# Editing a minibinder against Yersinia pestis Smg

The target was protein Smg from Yersinia pestis: MFDVLIYLFETYMHNEPEMLVDQDKITDDLADAGFYREDINNALNWLEVLADLQEGQKAPYLYTADPQALRIYTVEECRRLGAACRGFILFLEQIQVLQFDAREMVIDRIMALDSPEIDLEDLKWVVLMVLFNIPGYENAYKQMEELLFEVNDGYLH

The starting design was a minibinder of 66 residues: MISDRQFNFLLALGSLALFVEDERLFRRAVRGLRRYVEEGLLSPEQAEIMERFIERLEEFRRRRRR

Predicted starting complex, target first:
Amino acid sequence: MFDVLIYLFETYMHNEPEMLVDQDKITDDLADAGFYREDINNALNWLEVLADLQEGQKAPYLYTADPQALRIYTVEECRRLGAACRGFILFLEQIQVLQFDAREMVIDRIMALDSPEIDLEDLKWVVLMVLFNIPGYENAYKQMEELLFEVNDGYLH
Amino acid sequence: MISDRQFNFLLALGSLALFVEDERLFRRAVRGLRRYVEEGLLSPEQAEIMERFIERLEEFRRRRRR
Repeated sequence: MFDVLIYLFETYMHNEPEMLVDQDKITDDLADAGFYREDINNALNWLEVLADLQEGQKAPYLYTADPQALRIYTVEECRRLGAACRGFILFLEQIQVLQFDAREMVIDRIMALDSPEIDLEDLKWVVLMVLFNIPGYENAYKQMEELLFEVNDGYLH
Repeated sequence: MISDRQFNFLLALGSLALFVEDERLFRRAVRGLRRYVEEGLLSPEQAEIMERFIERLEEFRRRRRR
């Protein structure tokens, strides 16, 4: 999936704008480039759901949720997200980088990946993409960015 | 003009620029996004959103280089 996404970006972000409005054309071009149609469809669908986040939060009726409640993961979620990843999500909740709605969107986007398990670097990537695409999460995005780059530049050797 | 759905897909695809290390590729991607504004493919509201989106990408790029 990520290979398809990077190829899409490299191929279509500087080309003719009309190419991005015809997903059937994009699918055919990617198949001609050697990607399997299943992988192409999964990548495009993944991006479409990510794009839907830009219409605002879809679960406002969860505003009564207890912010201190621990998230209970299903068996499937635990298979995809190991203990280190679940701990990182909890950490981001504790420092309020991930609020309740954004956390669920991140988990939903992870469960939509085809990978049988997700490492921590993939999780950080998905968190950044979700936070960047949700309106009103600019401060949380900046906190995540600072956390990731301060760890790389000054905190870890 | 492109639909709001197509516009949102364009932004989602454009957000992949966050992970681009190559300066040439980043600048080409931003130019592609600006062409949507310049060629009149976006509504006035979409164009404002696109301009702010591009500004956010460029700010991220500058901070990452630090």

The binder had three helices, each facing a different part of the site. Helix 1 lay along a largely hydrophobic surface that included Smg's Leu5, Phe9, Met13, Leu47, Ala51, Trp125 and Met129. Helix 2 met the more polar Smg loop running from Met13 to Leu20. Helix 3 covered Smg's Phe132 and Phe149 and brought an arginine up to the acidic pair Glu145 and Glu146.

Every structure and outcome here was predicted by computer, and no binding was measured. Each mutant was built on the running best, initially the starting design, and compared with it.

Mutant 1. R28I ranked about the same as the starting design. On helix 2, the binder's Arg28 had both rested against Smg's His14 and hydrogen-bonded to it. Isoleucine kept the packing but had no polar group for the bond, which suggests that the bond was contributing little. The edit was not kept.

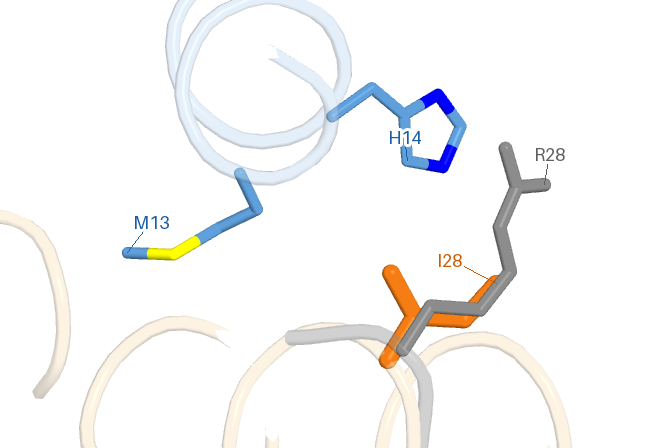
The R28I edit, with the old side chain in gray, the new one in orange and Smg's Met13 and His14 in blue. Throughout, dashed lines are the polar contacts of just the one model drawn; only those that persist from model to model count as bonds in the text.

Mutant 2. L18F, A29G and Y36L together left the ranking essentially unchanged. On helix 1, phenylalanine at position 18 kept leucine's contact with Smg's Phe132 and also reached Tyr141. On helix 2, glycine only grazed Smg's Phe9 and Met13, where alanine had packed. Leucine at position 36 stayed against Smg's Pro17 but gave up tyrosine's hydrogen bond to that residue's backbone and its contact with Leu20. Gains and losses may have cancelled, or all may have been minor. The combination was set aside.

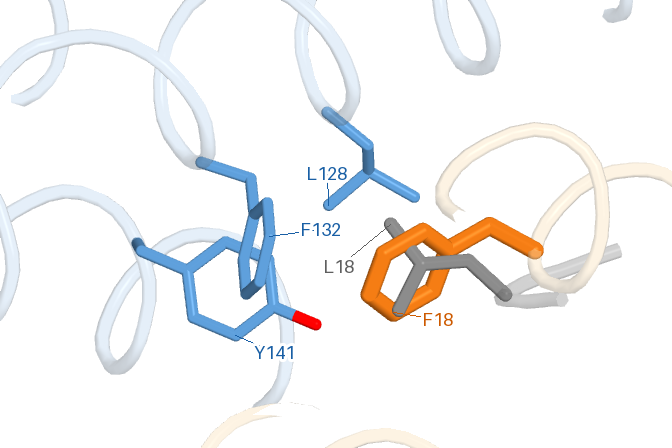
The L18F edit beside Smg's Leu128, Phe132 and Tyr141.

Mutant 3. Q6E made no real difference to the ranking. Glutamine and glutamate are nearly the same shape, and both lay against Smg's Val21 from the start of helix 1. The new negative charge found no partner on the target, and the binder kept Gln6.

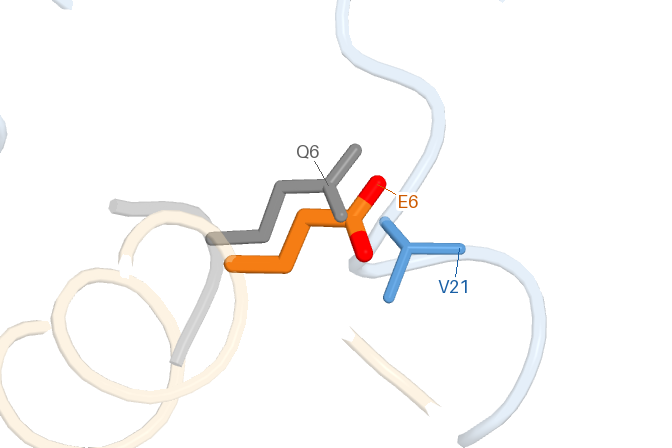
The Q6E edit next to Smg's Val21.

Mutant 4. With L25V, the design ranked level with the running best. The binder's Leu25, on helix 2, had touched Smg's Phe9 and Glu10, while the shorter valine reached only Glu10. Other binder residues also covered Smg's Phe9, which may be why the loss was tolerated. Leucine stayed.

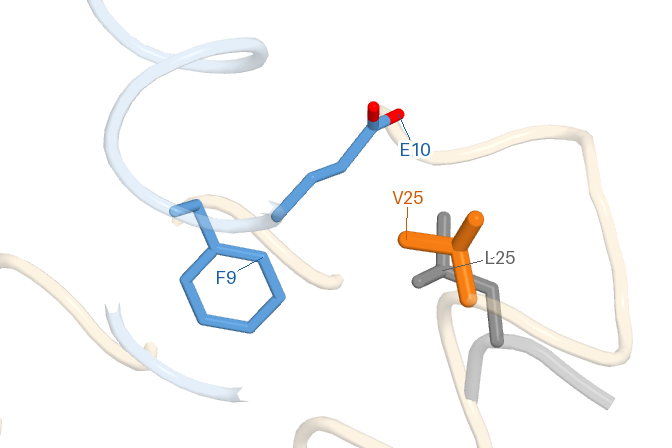
The L25V edit with Smg's Phe9 and Glu10.

Mutant 5. L18W ranked neither higher nor lower. Where leucine had met Smg's Phe132, the broad tryptophan ring spanned Trp125, Phe132 and Tyr141, although the binder's Ser15 lost its hydrogen bond to Smg's Asn133. An aromatic side chain is a natural match for an aromatic patch, but here, as in mutant 2, wider contact came without a better ranking. The edit was dropped.

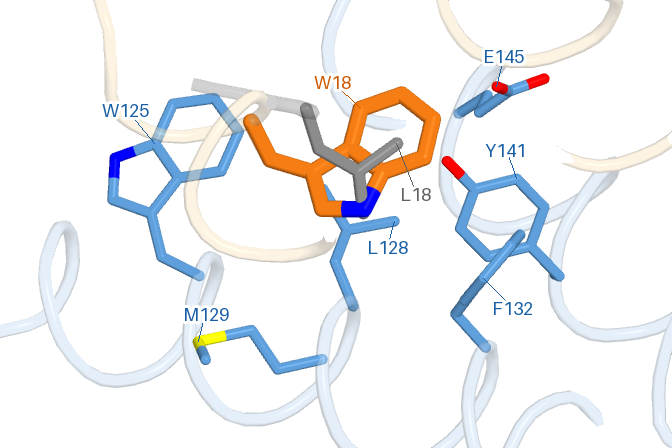
The L18W edit among Smg's Trp125, Leu128, Met129, Phe132, Tyr141 and Glu145.

Mutant 6. R35S also tied with the running best. From helix 2, Arg35 had formed a salt bridge with Smg's Glu16, donated a hydrogen bond to the backbone of Asn15 and leaned on Pro17. Serine made no lasting contact with the target. Polar interactions on a surface compete with water, so they may have been worth less than they appeared. The starting design remained the running best.

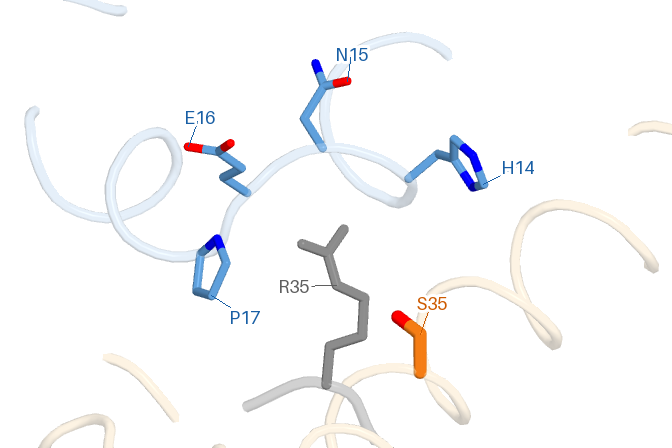
The R35S edit facing Smg's His14, Asn15, Glu16 and Pro17.

Mutant 7. F9L left the ranking about where it was. The binder's Phe9, on helix 1, had sat against Smg's Leu47 and Glu48. Leucine held both contacts and also touched Val21 and Gln23, so an aromatic ring did not seem essential when another sizeable hydrophobic group took its place. The edit was not carried forward.

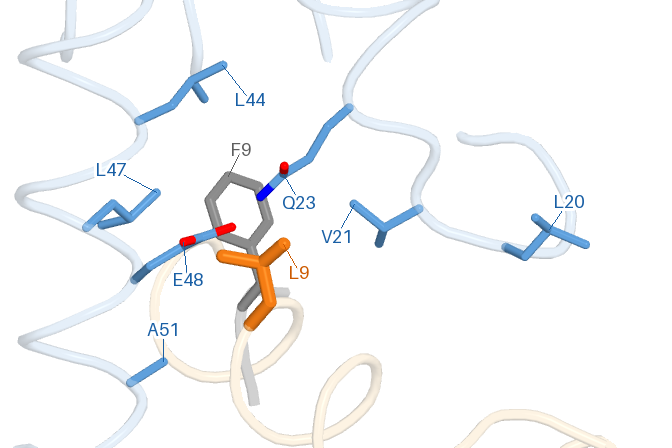
The F9L edit with nearby Smg residues, including Val21, Gln23, Leu47 and Glu48.

Mutant 8. F9N ranked lower than the running best and was discarded. The binder could no longer be placed on Smg with confidence, so there were no reliable new contacts to compare. Asparagine is close to leucine in size but polar, and burying its amide without hydrogen-bond partners is costly. Read alongside mutant 7, this suggests that binder position 9 needed a hydrophobic side chain to cover Smg's Leu47.

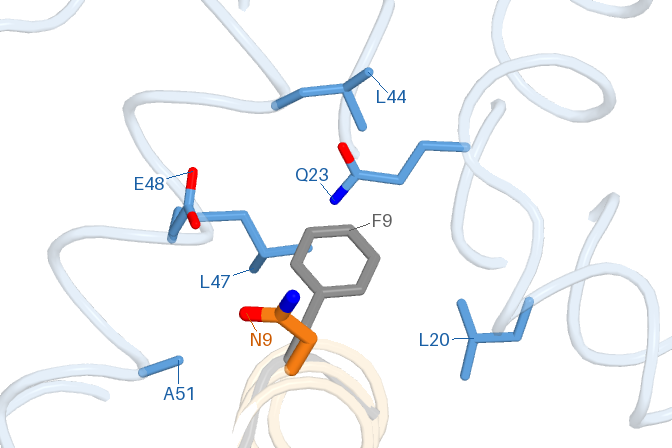
The F9N edit, shown with Smg residues including Leu20, Leu44, Leu47 and Glu48.

Mutant 9. R61N ranked higher and became the running best. Neither arginine nor asparagine at this helix 3 position kept up any contact with Smg, and the only change noted elsewhere was that the binder's Leu13 parted from Smg's Leu20. The contacts did not explain the gain.

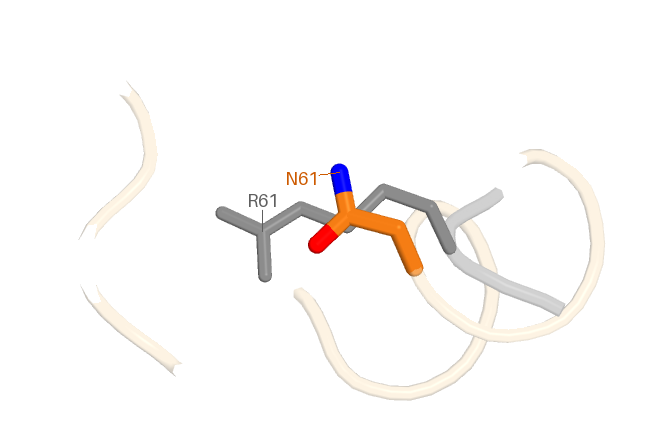
The R61N edit, with no Smg residue close enough to be drawn.

Mutant 10. R35L, made on the design carrying Asn61, produced no clear change in rank. Leucine gave up arginine's salt bridge with Smg's Glu16 and its contact with Pro17, and settled against Asn15 instead. Elsewhere, the binder's Arg5 gained salt bridges to Smg's Asp52 and Glu55. With both serine and leucine tolerated, position 35 looked permissive. Arginine stayed.

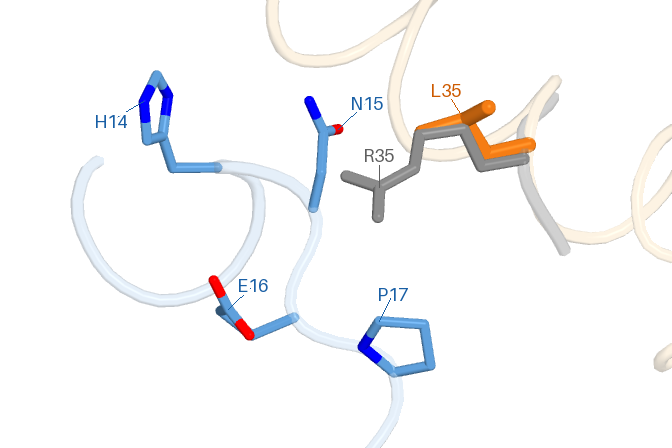
The R35L edit alongside the Smg loop from His14 to Pro17.

Mutant 11. A29G on its own ranked slightly higher and was carried forward. Removing alanine's methyl group left this helix 2 position only brushing Smg's Phe9 and Met13, while the binder's Leu13 gained a contact with Smg's Leu47. Glycine usually destabilizes a helix, but the freed space may have let the binder seat itself a little differently. Any benefit was small, and none had shown in mutant 2, where the same edit came with two others.

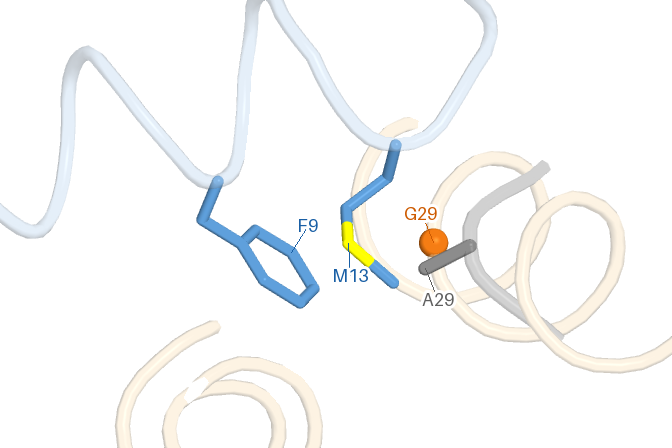
The A29G edit opposite Smg's Phe9 and Met13.

Mutant 12. Y36L, this time alone, ranked on a par with the running best. As before, leucine kept the contact with Smg's Pro17 but lost the hydrogen bond to its backbone and the reach to Leu20. The binder's Glu39 and Glu59 also came close to like charges, Smg's Glu18 and Glu145 respectively. Packing against the proline may have been enough at this position, but the edit offered no advantage and was left out.

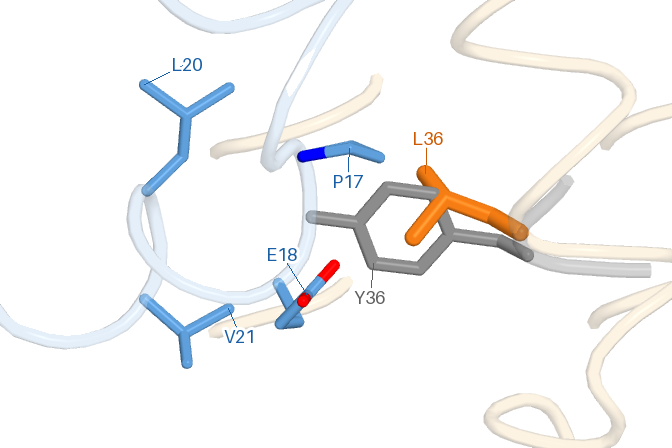
The Y36L edit near Smg's Pro17, Glu18, Leu20 and Val21.

Mutant 13. The combination of F19M, V20I and G32T ranked higher, and all three edits entered the running best. At the end of helix 1, flexible methionine kept phenylalanine's contacts with Smg's Trp125 and Met129 and extended to Phe2 and Ile6. In the adjoining loop, isoleucine added Smg's Ile6 to the Phe9 contact that valine had made. On helix 2, Gly32 had scarcely reached Smg's Met13, whereas threonine packed against Met13 and Asn15 and hydrogen-bonded to the backbone of His14 and Asn15. The binder's Tyr36, meanwhile, lost its bond to Smg's Pro17 and its contact with Leu20. Fuller coverage of the hydrophobic patch and a new hold on the loop were both plausible causes, but no single edit could be credited.

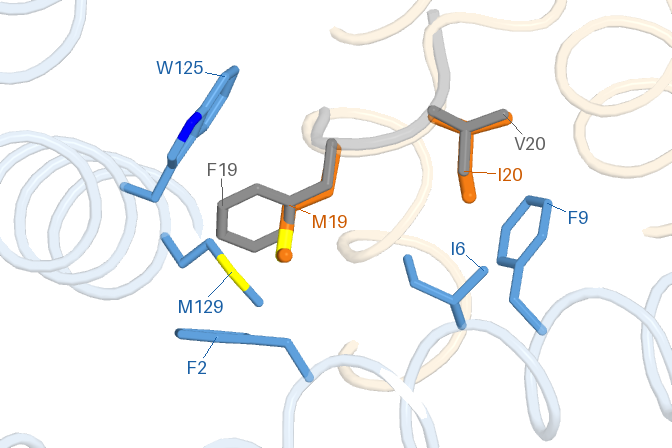
The F19M and V20I edits with Smg's Phe2, Ile6, Phe9, Trp125 and Met129.

Mutant 14. E39Y did not appreciably move the ranking. On helix 2, Glu39 had touched Smg's Pro17 while sitting near the similarly charged Glu16. Tyrosine kept the proline contact and replaced that repulsion with a hydrogen bond. However, the binder's Met19 lost touch with Smg's Ile6 and Met129, which may have offset the local improvement. The edit was not adopted.

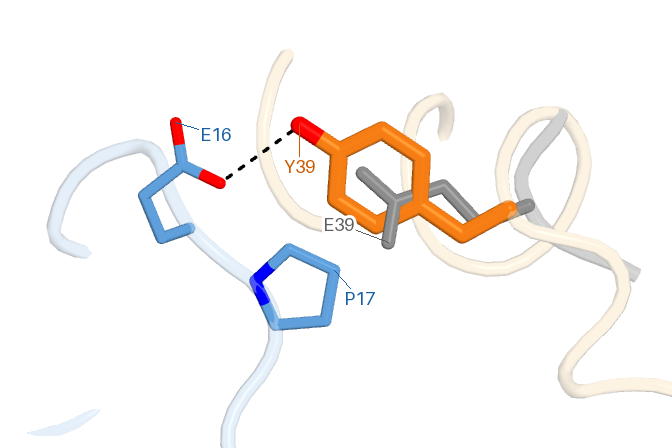
The E39Y edit beside Smg's Glu16 and Pro17.

Mutant 15. With R5K, A12Y and F53G, the design ranked far lower. Lysine formed a salt bridge with Smg's Glu48, which arginine had hardly reached. In the middle of helix 1, the small Ala12 had fitted against Smg's Leu50 and Ala51. Tyrosine kept those contacts, reached Asn133 and hydrogen-bonded to Gln54, but the binder's Asn8 and Leu11 both lost their hold on that glutamine. On helix 3, glycine removed nearly all of Phe53's packing against Smg's Phe132. The tyrosine may have crowded a close fit, and the glycine may have left a cavity and loosened its helix, though the effects could not be separated. None of the edits was kept.

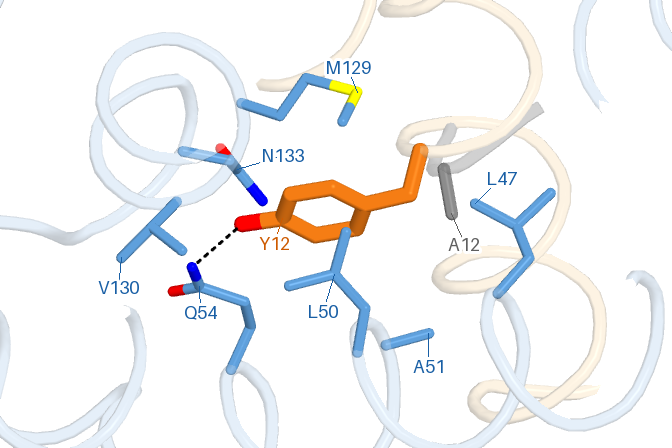
The A12Y edit among Smg residues including Leu50, Ala51, Gln54 and Asn133.

Mutant 16. R31N ranked much like the running best. From helix 2, Arg31 had hydrogen-bonded to Smg's Asn15, which the shorter asparagine only just touched. As at positions 28 and 35, an arginine's bond to this loop appeared dispensable. The running best was unchanged.

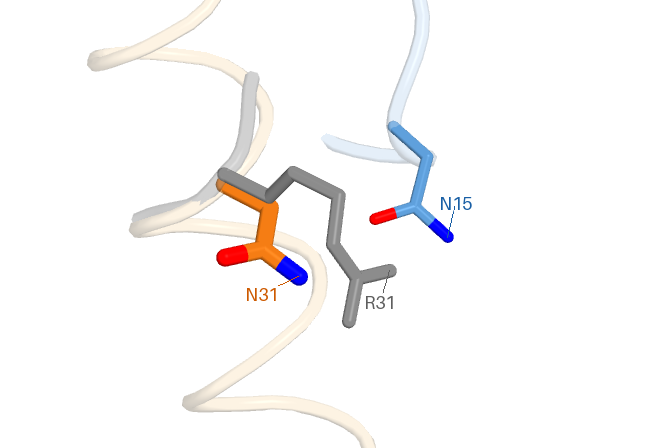
The R31N edit next to Smg's Asn15.

Mutant 17. After T32N, the ranking held steady. Threonine had bonded to the backbone of Smg's His14 and Asn15. Asparagine bonded to the backbone of Met13 and Asn15 and still packed against Met13. Either small polar side chain seemed able to engage the loop's main chain, and threonine was retained.

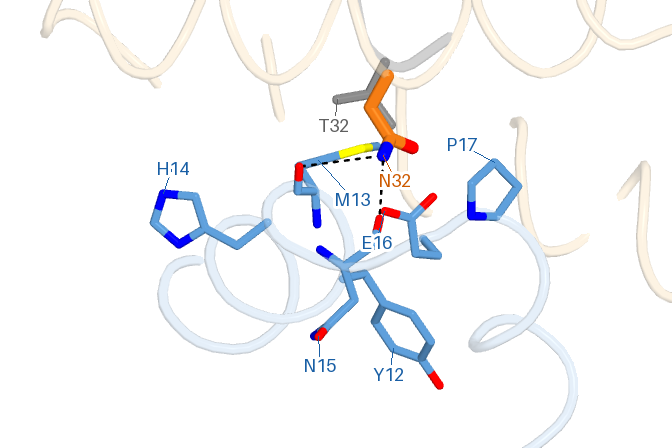
The T32N edit along the Smg segment from Tyr12 to Pro17.

Mutant 18. R64V came out about even with the running best. Near the end of helix 3, Arg64 had lain against Smg's Phe149 without forming a salt bridge. Valine kept that contact and also touched Glu145, suggesting that a hydrocarbon surface served here with or without the charge. The edit was not taken up.

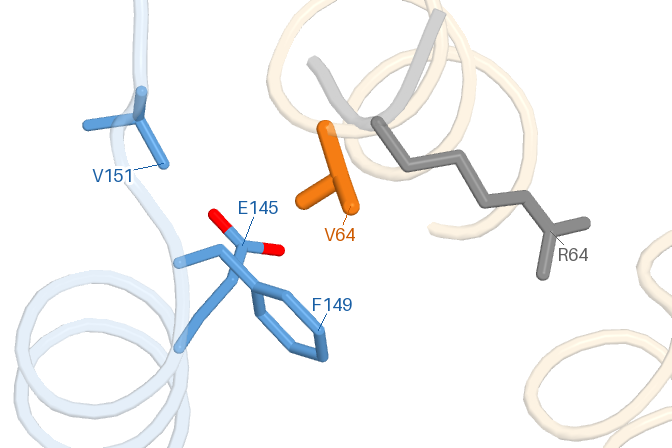
The R64V edit with Smg's Glu145, Phe149 and Val151.

Mutant 19. F9L, R28E and Y36L together ranked far lower and were rejected. Leucine at position 9 kept Smg's Leu47 and Glu48 but exchanged Leu20 for Val21. Glutamate at position 28 hydrogen-bonded to Smg's His14, replacing arginine's bond to the Met13 backbone and its packing against His14 and Asn15. Leucine at position 36 kept Smg's Pro17 but lost tyrosine's packing and backbone bond at Glu18. F9L and Y36L had each been tolerated in earlier designs, so one suspect was the new negative charge near Smg's acidic Glu10 and Glu16. It was also possible that several individually harmless losses around the same loop had added up.

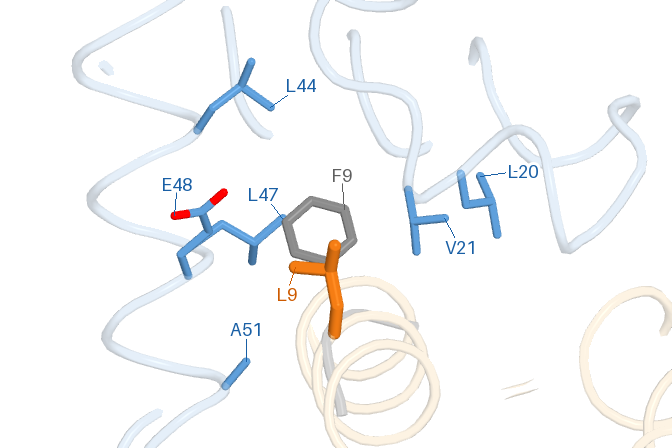
The F9L edit, shown with Smg's Leu20, Val21, Leu44, Leu47, Glu48 and Ala51.

The best design overall was mutant 13, carrying F19M, V20I, A29G, G32T and R61N: MISDRQFNFLLALGSLALMIEDERLFRRGVRTLRRYVEEGLLSPEQAEIMERFIERLEEFNRRRRR

It ranked far higher than the starting design, and its interface was predicted with moderate confidence.

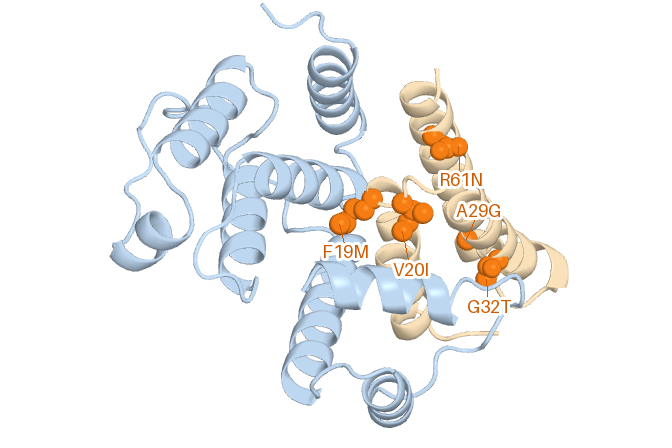
The whole final complex, with Smg in pale blue, the binder in pale orange and the side chains that differ from the start as orange spheres.

Taken together, the predictions favored a binder that laid a hydrophobic helix along Smg. In the best design, the binder's Phe9, Ala12, Leu13 and Leu16 covered the surface around Smg's Phe9, Met13, Leu47 and Ala51. Binder position 9 accepted phenylalanine or leucine. Methionine at 19 and isoleucine at 20 extended the coverage toward Smg's Phe2 and Ile6, and were favored as a group with threonine at 32. Smg's Phe132 was surrounded by the binder's Leu18, Phe53 and Leu57, while the binder's Phe60 met Phe149 and its Arg63 paired with Glu145 and Glu146. Most of these helix 3 contacts were never tested by an edit.

Along Smg's loop, the favored design had a small polar side chain at binder position 32 to bond with the backbone, with threonine and asparagine serving about equally, and glycine held a slight edge at 29. The arginines at 28, 31 and 35 could each be replaced singly at no evident cost. Away from the interface, asparagine was preferred to arginine at 61, for reasons the contacts did not reveal.

The clearest thing to avoid, by these predictions, was a polar side chain such as asparagine at binder position 9. They also weighed heavily against one combination that added bulk at 12 while stripping the ring from 53, and another that put an acid at 28 while shrinking 9 and 36. Extra contacts alone were no guarantee of a higher rank, and edits tolerated singly were not necessarily safe in company.